# Reshaping a nanobody against CTP--molybdopterin cytidylyltransferase

The target is a gammaproteobacterial CTP--molybdopterin cytidylyltransferase: MTTGAILLAAGFSRRFGSIKLNAVLSDGCTVFQHTSRLLSATVNEWVVVTRPALLDAGVLQRSGISQSQVVLCHDADMGMGHSLACGIRALPDHWDACLVCLADMPFIKSATLQQLQAMATPHRIIIPVFNQHRGHPICFGRDFFAELAHSQGDTGGRELIKRHADKVELVAVNDAGILQDIDTPEDLTAC

The starting binder is a nanobody, numbered sequentially along its chain: QVQLQESGGGLVQAGGSLRLSCAASGTIYSIHSMGWYRQAPGKEREFVATIARDGNTAYADSVKGRFTISRDNAKNTVYLQMNSLKPEDTAVYYCAVLFYDDEIKEYWGQGTQVTVSS

All structures and binding effects here are model predictions, untested by experiment.

## CDR2 and CDR3

What happens when the binder's CDR2 changes alanine 52 to asparagine and aspartate 54 to valine? The candidate ranks far worse than the start, with no reliable placement on the target. Ala52 lay against target Glu169, and Asp54 formed a salt bridge with target Arg124. Crowding or the lost charge could be responsible.

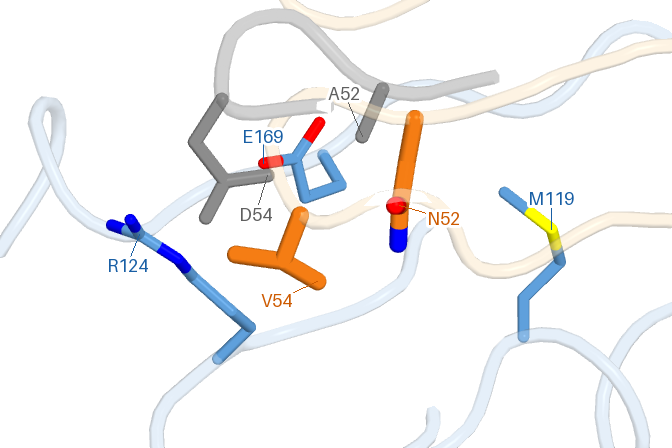
Alanine 52 to asparagine and aspartate 54 to valine near target Arg124 and Glu169, with old side chains gray, new ones orange and target residues blue. Throughout, dashed lines are the polar contacts of just the one model drawn; the discussion ignores those that don't recur across predictions.

How does leucine 98 to tryptophan in CDR3 fare? It ranks far worse, and the model cannot settle on a complex. Leu98 nestles against target Val129, Leu170, Val171 and Ala172, a nonpolar patch that probably lacks room for tryptophan's double ring.

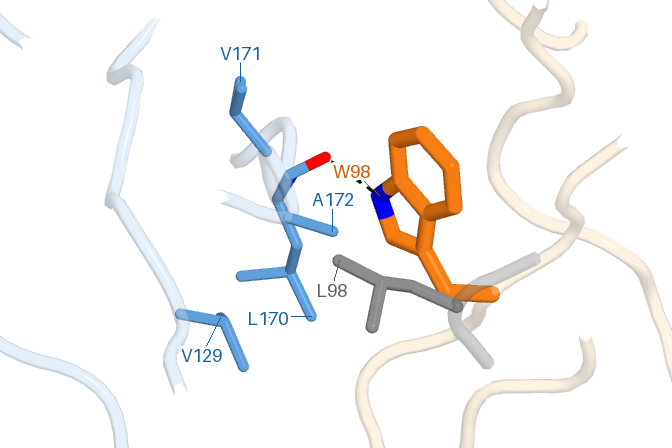
Leucine 98 to tryptophan beside target Val129, Leu170, Val171 and Ala172.

What about threonine 57 to alanine with alanine 58 to glycine in CDR2? This pair ranks better and becomes the working design. Thr57 had no lasting contact, while Ala58 rested on target Ala118 and Met119; both replacements only graze those helix residues. Binder Phe47 now reaches Ala118, and binder Thr50 and Asn56 gain hydrogen bonds to target Gln115 and the Met119 backbone, respectively. Less bulk may let these neighbors settle closer.

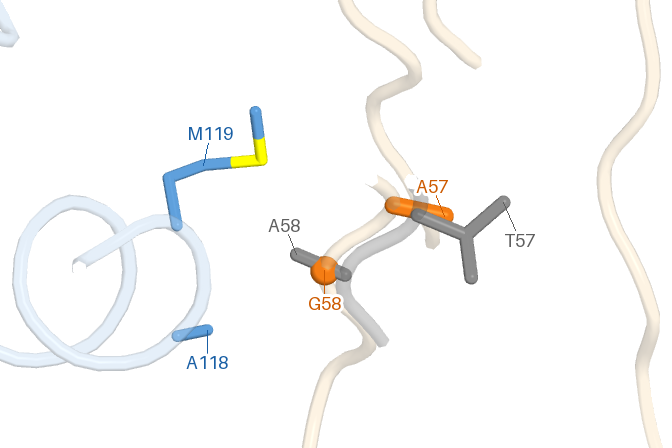
Threonine 57 to alanine and alanine 58 to glycine beside target Ala118 and Met119.

Where do alanine 52 to glycine and isoleucine 104 to valine lead? The candidate ranks better, and both changes are kept. Gly52 only brushes target Glu169, where alanine packed, and Val104 retains isoleucine's contacts with target Val129, Gln132, Arg134 and Leu170. Binder Thr50 loses its hydrogen bond, but in CDR1, His32 bonds to the Leu170 backbone and Ser33 meets target Val171. Either change might ease the fit.

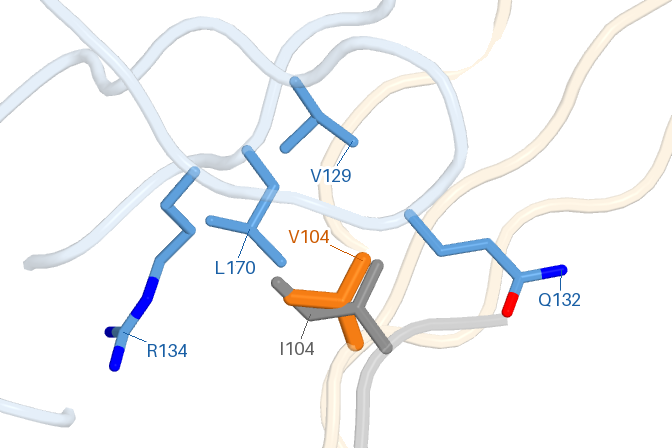
Isoleucine 104 to valine among target Val129, Gln132, Arg134 and Leu170.

What follows from threonine 50 to isoleucine with glutamate 106 to isoleucine? The result ranks far worse than the working design. Ile50 adds target Val171 to its Met119 contact. Ile106 touches target Val129 and Ala172 but cannot make glutamate's hydrogen bond to the target Gln132 backbone. The extra nonpolar contact may not repay that loss, though the changes are not tested apart.

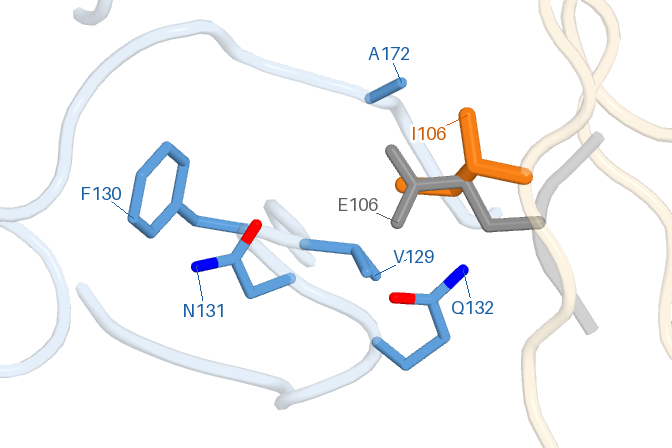
Glutamate 106 to isoleucine near target Val129, Gln132 and Ala172.

How does aspartate 54 to glycine do alone? It ranks far worse. Glycine removes an acid uncomfortably close to target Glu169, but also the salt bridge to target Arg124, and binder His32 and Ser33 lose contacts. The bridge appears to outweigh the repulsion, which also fits the earlier result with valine.

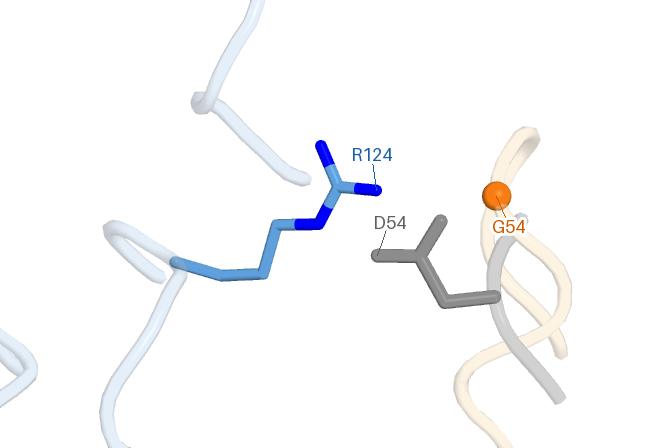
Aspartate 54 to glycine beside target Arg124.

What comes of arginine 53 to glutamine with valine 104 to isoleucine? Together they rank worse. Gln53 avoids arginine's like-charge encounter with target Arg124, but trades a salt bridge to target Glu169 for a neutral hydrogen bond and loses the bond to the target Val168 backbone. Ile104 touches the same residues as valine. Either change could carry the cost.

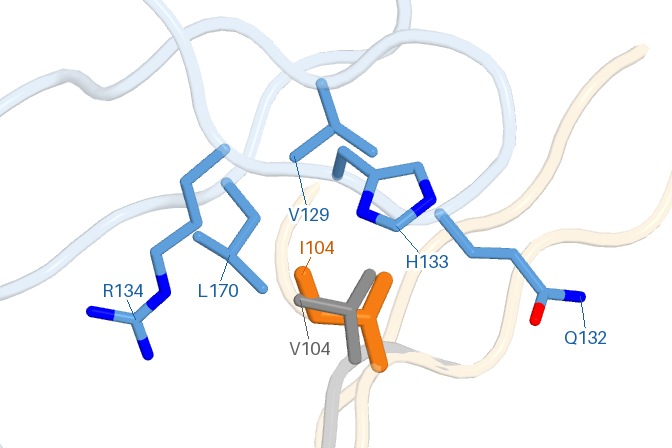
Valine 104 to isoleucine among target Val129, Gln132, Arg134 and Leu170.

## CDR1 and CDR3

How does the target receive serine 33 to asparagine in CDR1? This candidate ranks worse. Serine hydrogen-bonds to the target Leu170 backbone and touches target Val171, whereas asparagine merely leans on Leu170. Binder His32 also loses its hold, suggesting that a larger side chain pushes the loop off this strand.

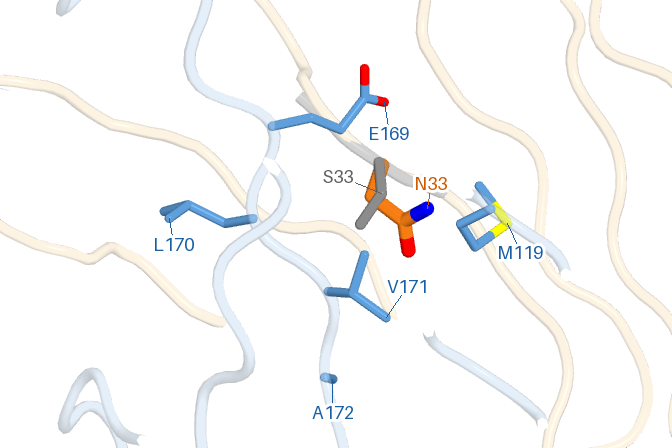
Serine 33 to asparagine near target Glu169, Leu170 and Val171.

What is the effect of aspartate 102 to glycine with valine 104 to isoleucine? The pair ranks worse. Position 102 has no stable contact either way, and position 104 keeps its partners, so their contacts do not explain the result. As in the previous Ile104 candidate, binder Tyr37 stops packing against target Ala172, hinting that isoleucine shifts the fit.

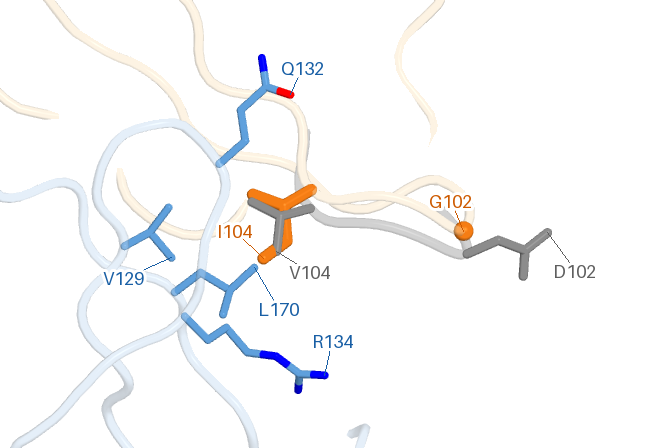
Aspartate 102 to glycine and valine 104 to isoleucine, with target Val129, Gln132, Arg134 and Leu170.

And histidine 32 to asparagine? It ranks better and joins the working design. Histidine touched target Glu169 and Leu170 and bonded to the Leu170 backbone; asparagine bonds to the backbones of both Leu170 and target Val168. Its compact amide seems well matched to the exposed strand. Binder Asn56 and Tyr100 also gain hydrogen bonds, to target Glu169 and Arg134 respectively, while binder Arg53 lets go of Val168.

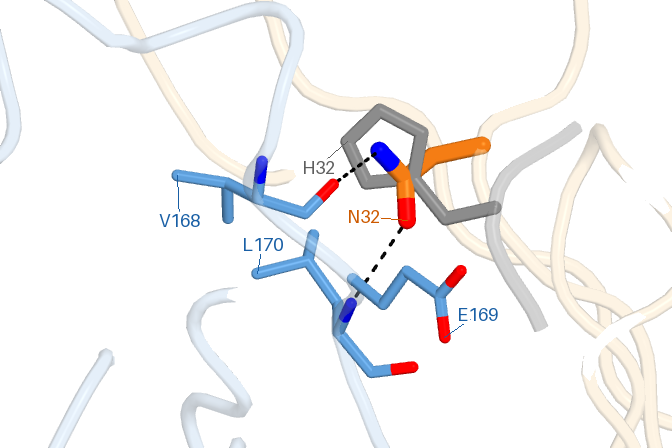
Histidine 32 to asparagine beside target Val168, Glu169 and Leu170.

## Binder position 100 and the surrounding loops

How do glycine 52 to asparagine and tyrosine 100 to valine compare? They rank worse than the working design. Tyr100 bonds to target Arg134 and lies across target Ala165, Val168 and Leu170; valine reaches only Leu170. Asn52 gains a hydrogen bond to target Glu169, while binder Asn56 loses its bonds to Glu169 and target Met119. Asparagine may be displacing a useful neighbor.

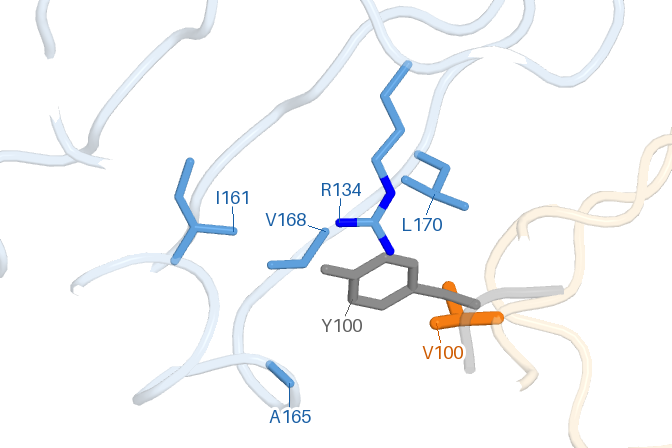
Tyrosine 100 to valine near target Arg134, Ala165, Val168 and Leu170.

What do phenylalanine 99 to leucine and tyrosine 100 to phenylalanine do? The candidate ranks about the same and is not adopted. Position 99 only skims target Leu170 in either form. Phe100 keeps most of tyrosine's packing without the hydrogen bond to target Arg134, so that bond appears dispensable.

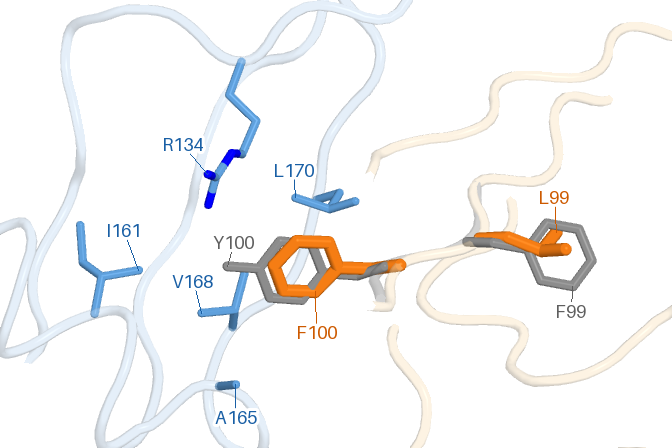
Phenylalanine 99 to leucine and tyrosine 100 to phenylalanine near target Arg134, Val168 and Leu170.

What if tyrosine 100 to phenylalanine accompanies asparagine 32 to glycine? This combination ranks worse. Gly32 gives up the bonds to the target Val168 and Leu170 backbones, and Phe100 now makes only glancing contact. Since the previous candidate tolerates phenylalanine, the missing amide is the likelier cause.

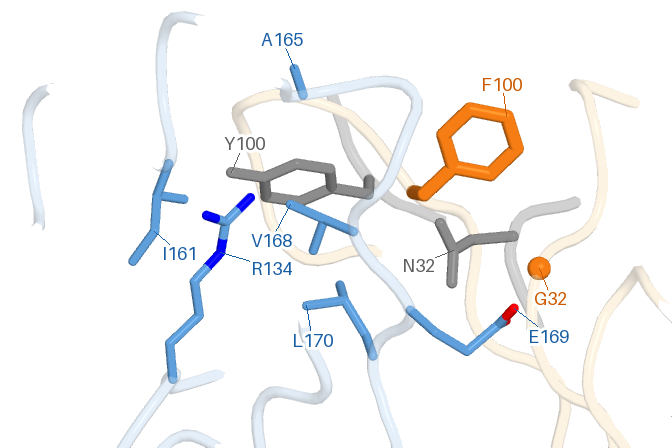
Asparagine 32 to glycine and tyrosine 100 to phenylalanine near target Arg134, Val168, Glu169 and Leu170.

How do tyrosine 100 to lysine and valine 104 to tryptophan fare? They rank far worse. Lys100 finds no lasting partner, and Trp104 retains target Leu170 but loses target Val129, Gln132 and Arg134. Tryptophan may be too large for valine's niche, and Arg134 may repel the lysine.

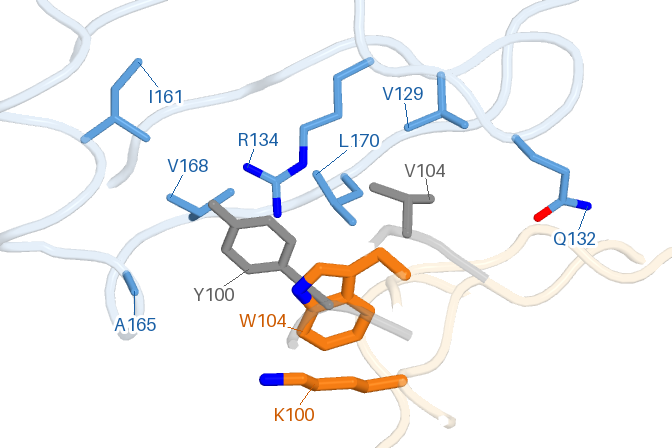
Tyrosine 100 to lysine and valine 104 to tryptophan near target Val129, Gln132, Arg134 and Leu170.

What results from serine 33 to lysine with tyrosine 100 to arginine? The candidate ranks far worse, and no dependable complex emerges. Lysine puts a long chain where serine bonded to the target Leu170 backbone, and arginine brings positive charge toward target Arg134. Both are plausible causes.

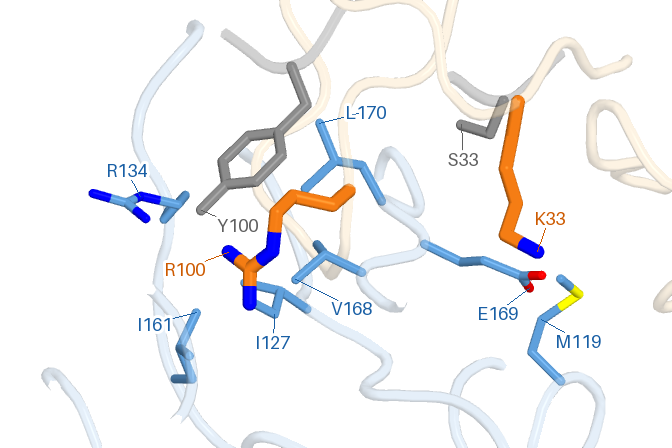
Serine 33 to lysine and tyrosine 100 to arginine, laid onto the working design's pose near target Arg134, Glu169 and Leu170.

What does tyrosine 100 to glycine do by itself? It ranks about level, and the working design keeps tyrosine. Nearly all the ring's contacts vanish, while binder Asp101 gains a hydrogen bond from its backbone to target Arg134, perhaps compensating. Losing the ring alone therefore seems insufficient to explain the earlier setbacks involving this position.

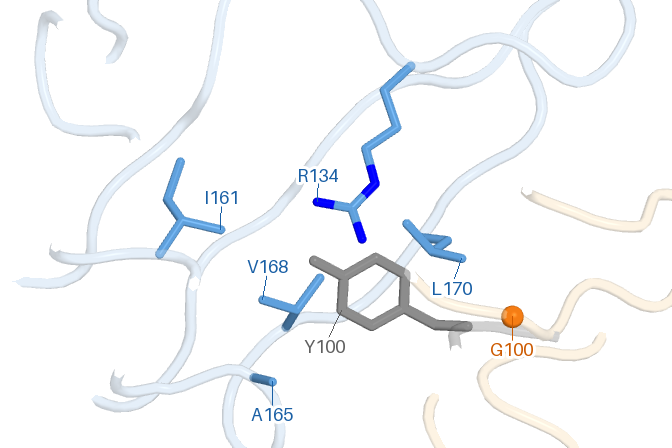
Tyrosine 100 to glycine near target Arg134, Ala165, Val168 and Leu170.

## What the target asks of a binder

The best design carries Asn32, Gly52, Ala57, Gly58 and Val104, and ranks far better than the start, with a confidently predicted interface: QVQLQESGGGLVQAGGSLRLSCAASGTIYSINSMGWYRQAPGKEREFVATIGRDGNAGYADSVKGRFTISRDNAKNTVYLQMNSLKPEDTAVYYCAVLFYDDEVKEYWGQGTQVTVSS

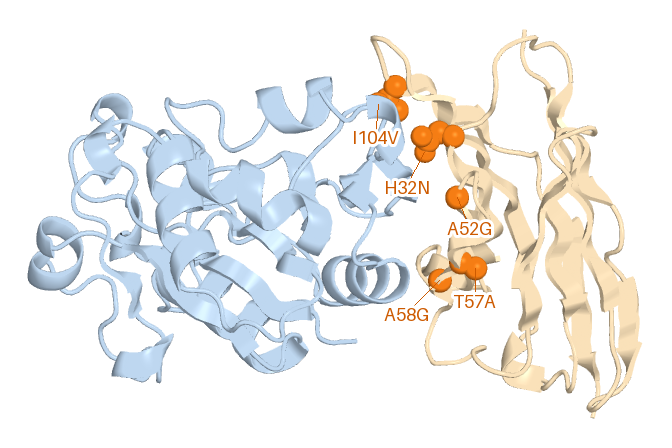
The whole final complex, with the target pale blue, the binder pale orange and side chains that differ from the start as orange spheres.

The predictions favor compact polar side chains, binder Asn32 and Ser33, bonding to the target backbone at Val168 and Leu170. They favor modest nonpolar ones, binder Leu98 and Val104, against target Val129 and Leu170, and an acid at binder position 54 facing target Arg124. Small residues at binder positions 52, 57 and 58 do well, though only tested in pairs, and may leave Asn56 room to bond.

Binder Glu106 bonding to the target's Asn131–Gln132 backbone looks worth keeping, as does Arg53, on similarly paired evidence. Framework contacts, including binder Tyr37 with target Gln115 and binder Glu44 with target Lys109, are present but never varied. Binder position 100 tolerates losing its ring despite its broad contact.

The predictions argue against removing the acid at binder position 54, stripping position 32 of its side chain, and adding bulk at 33, 98 or, less certainly, 52 and 104.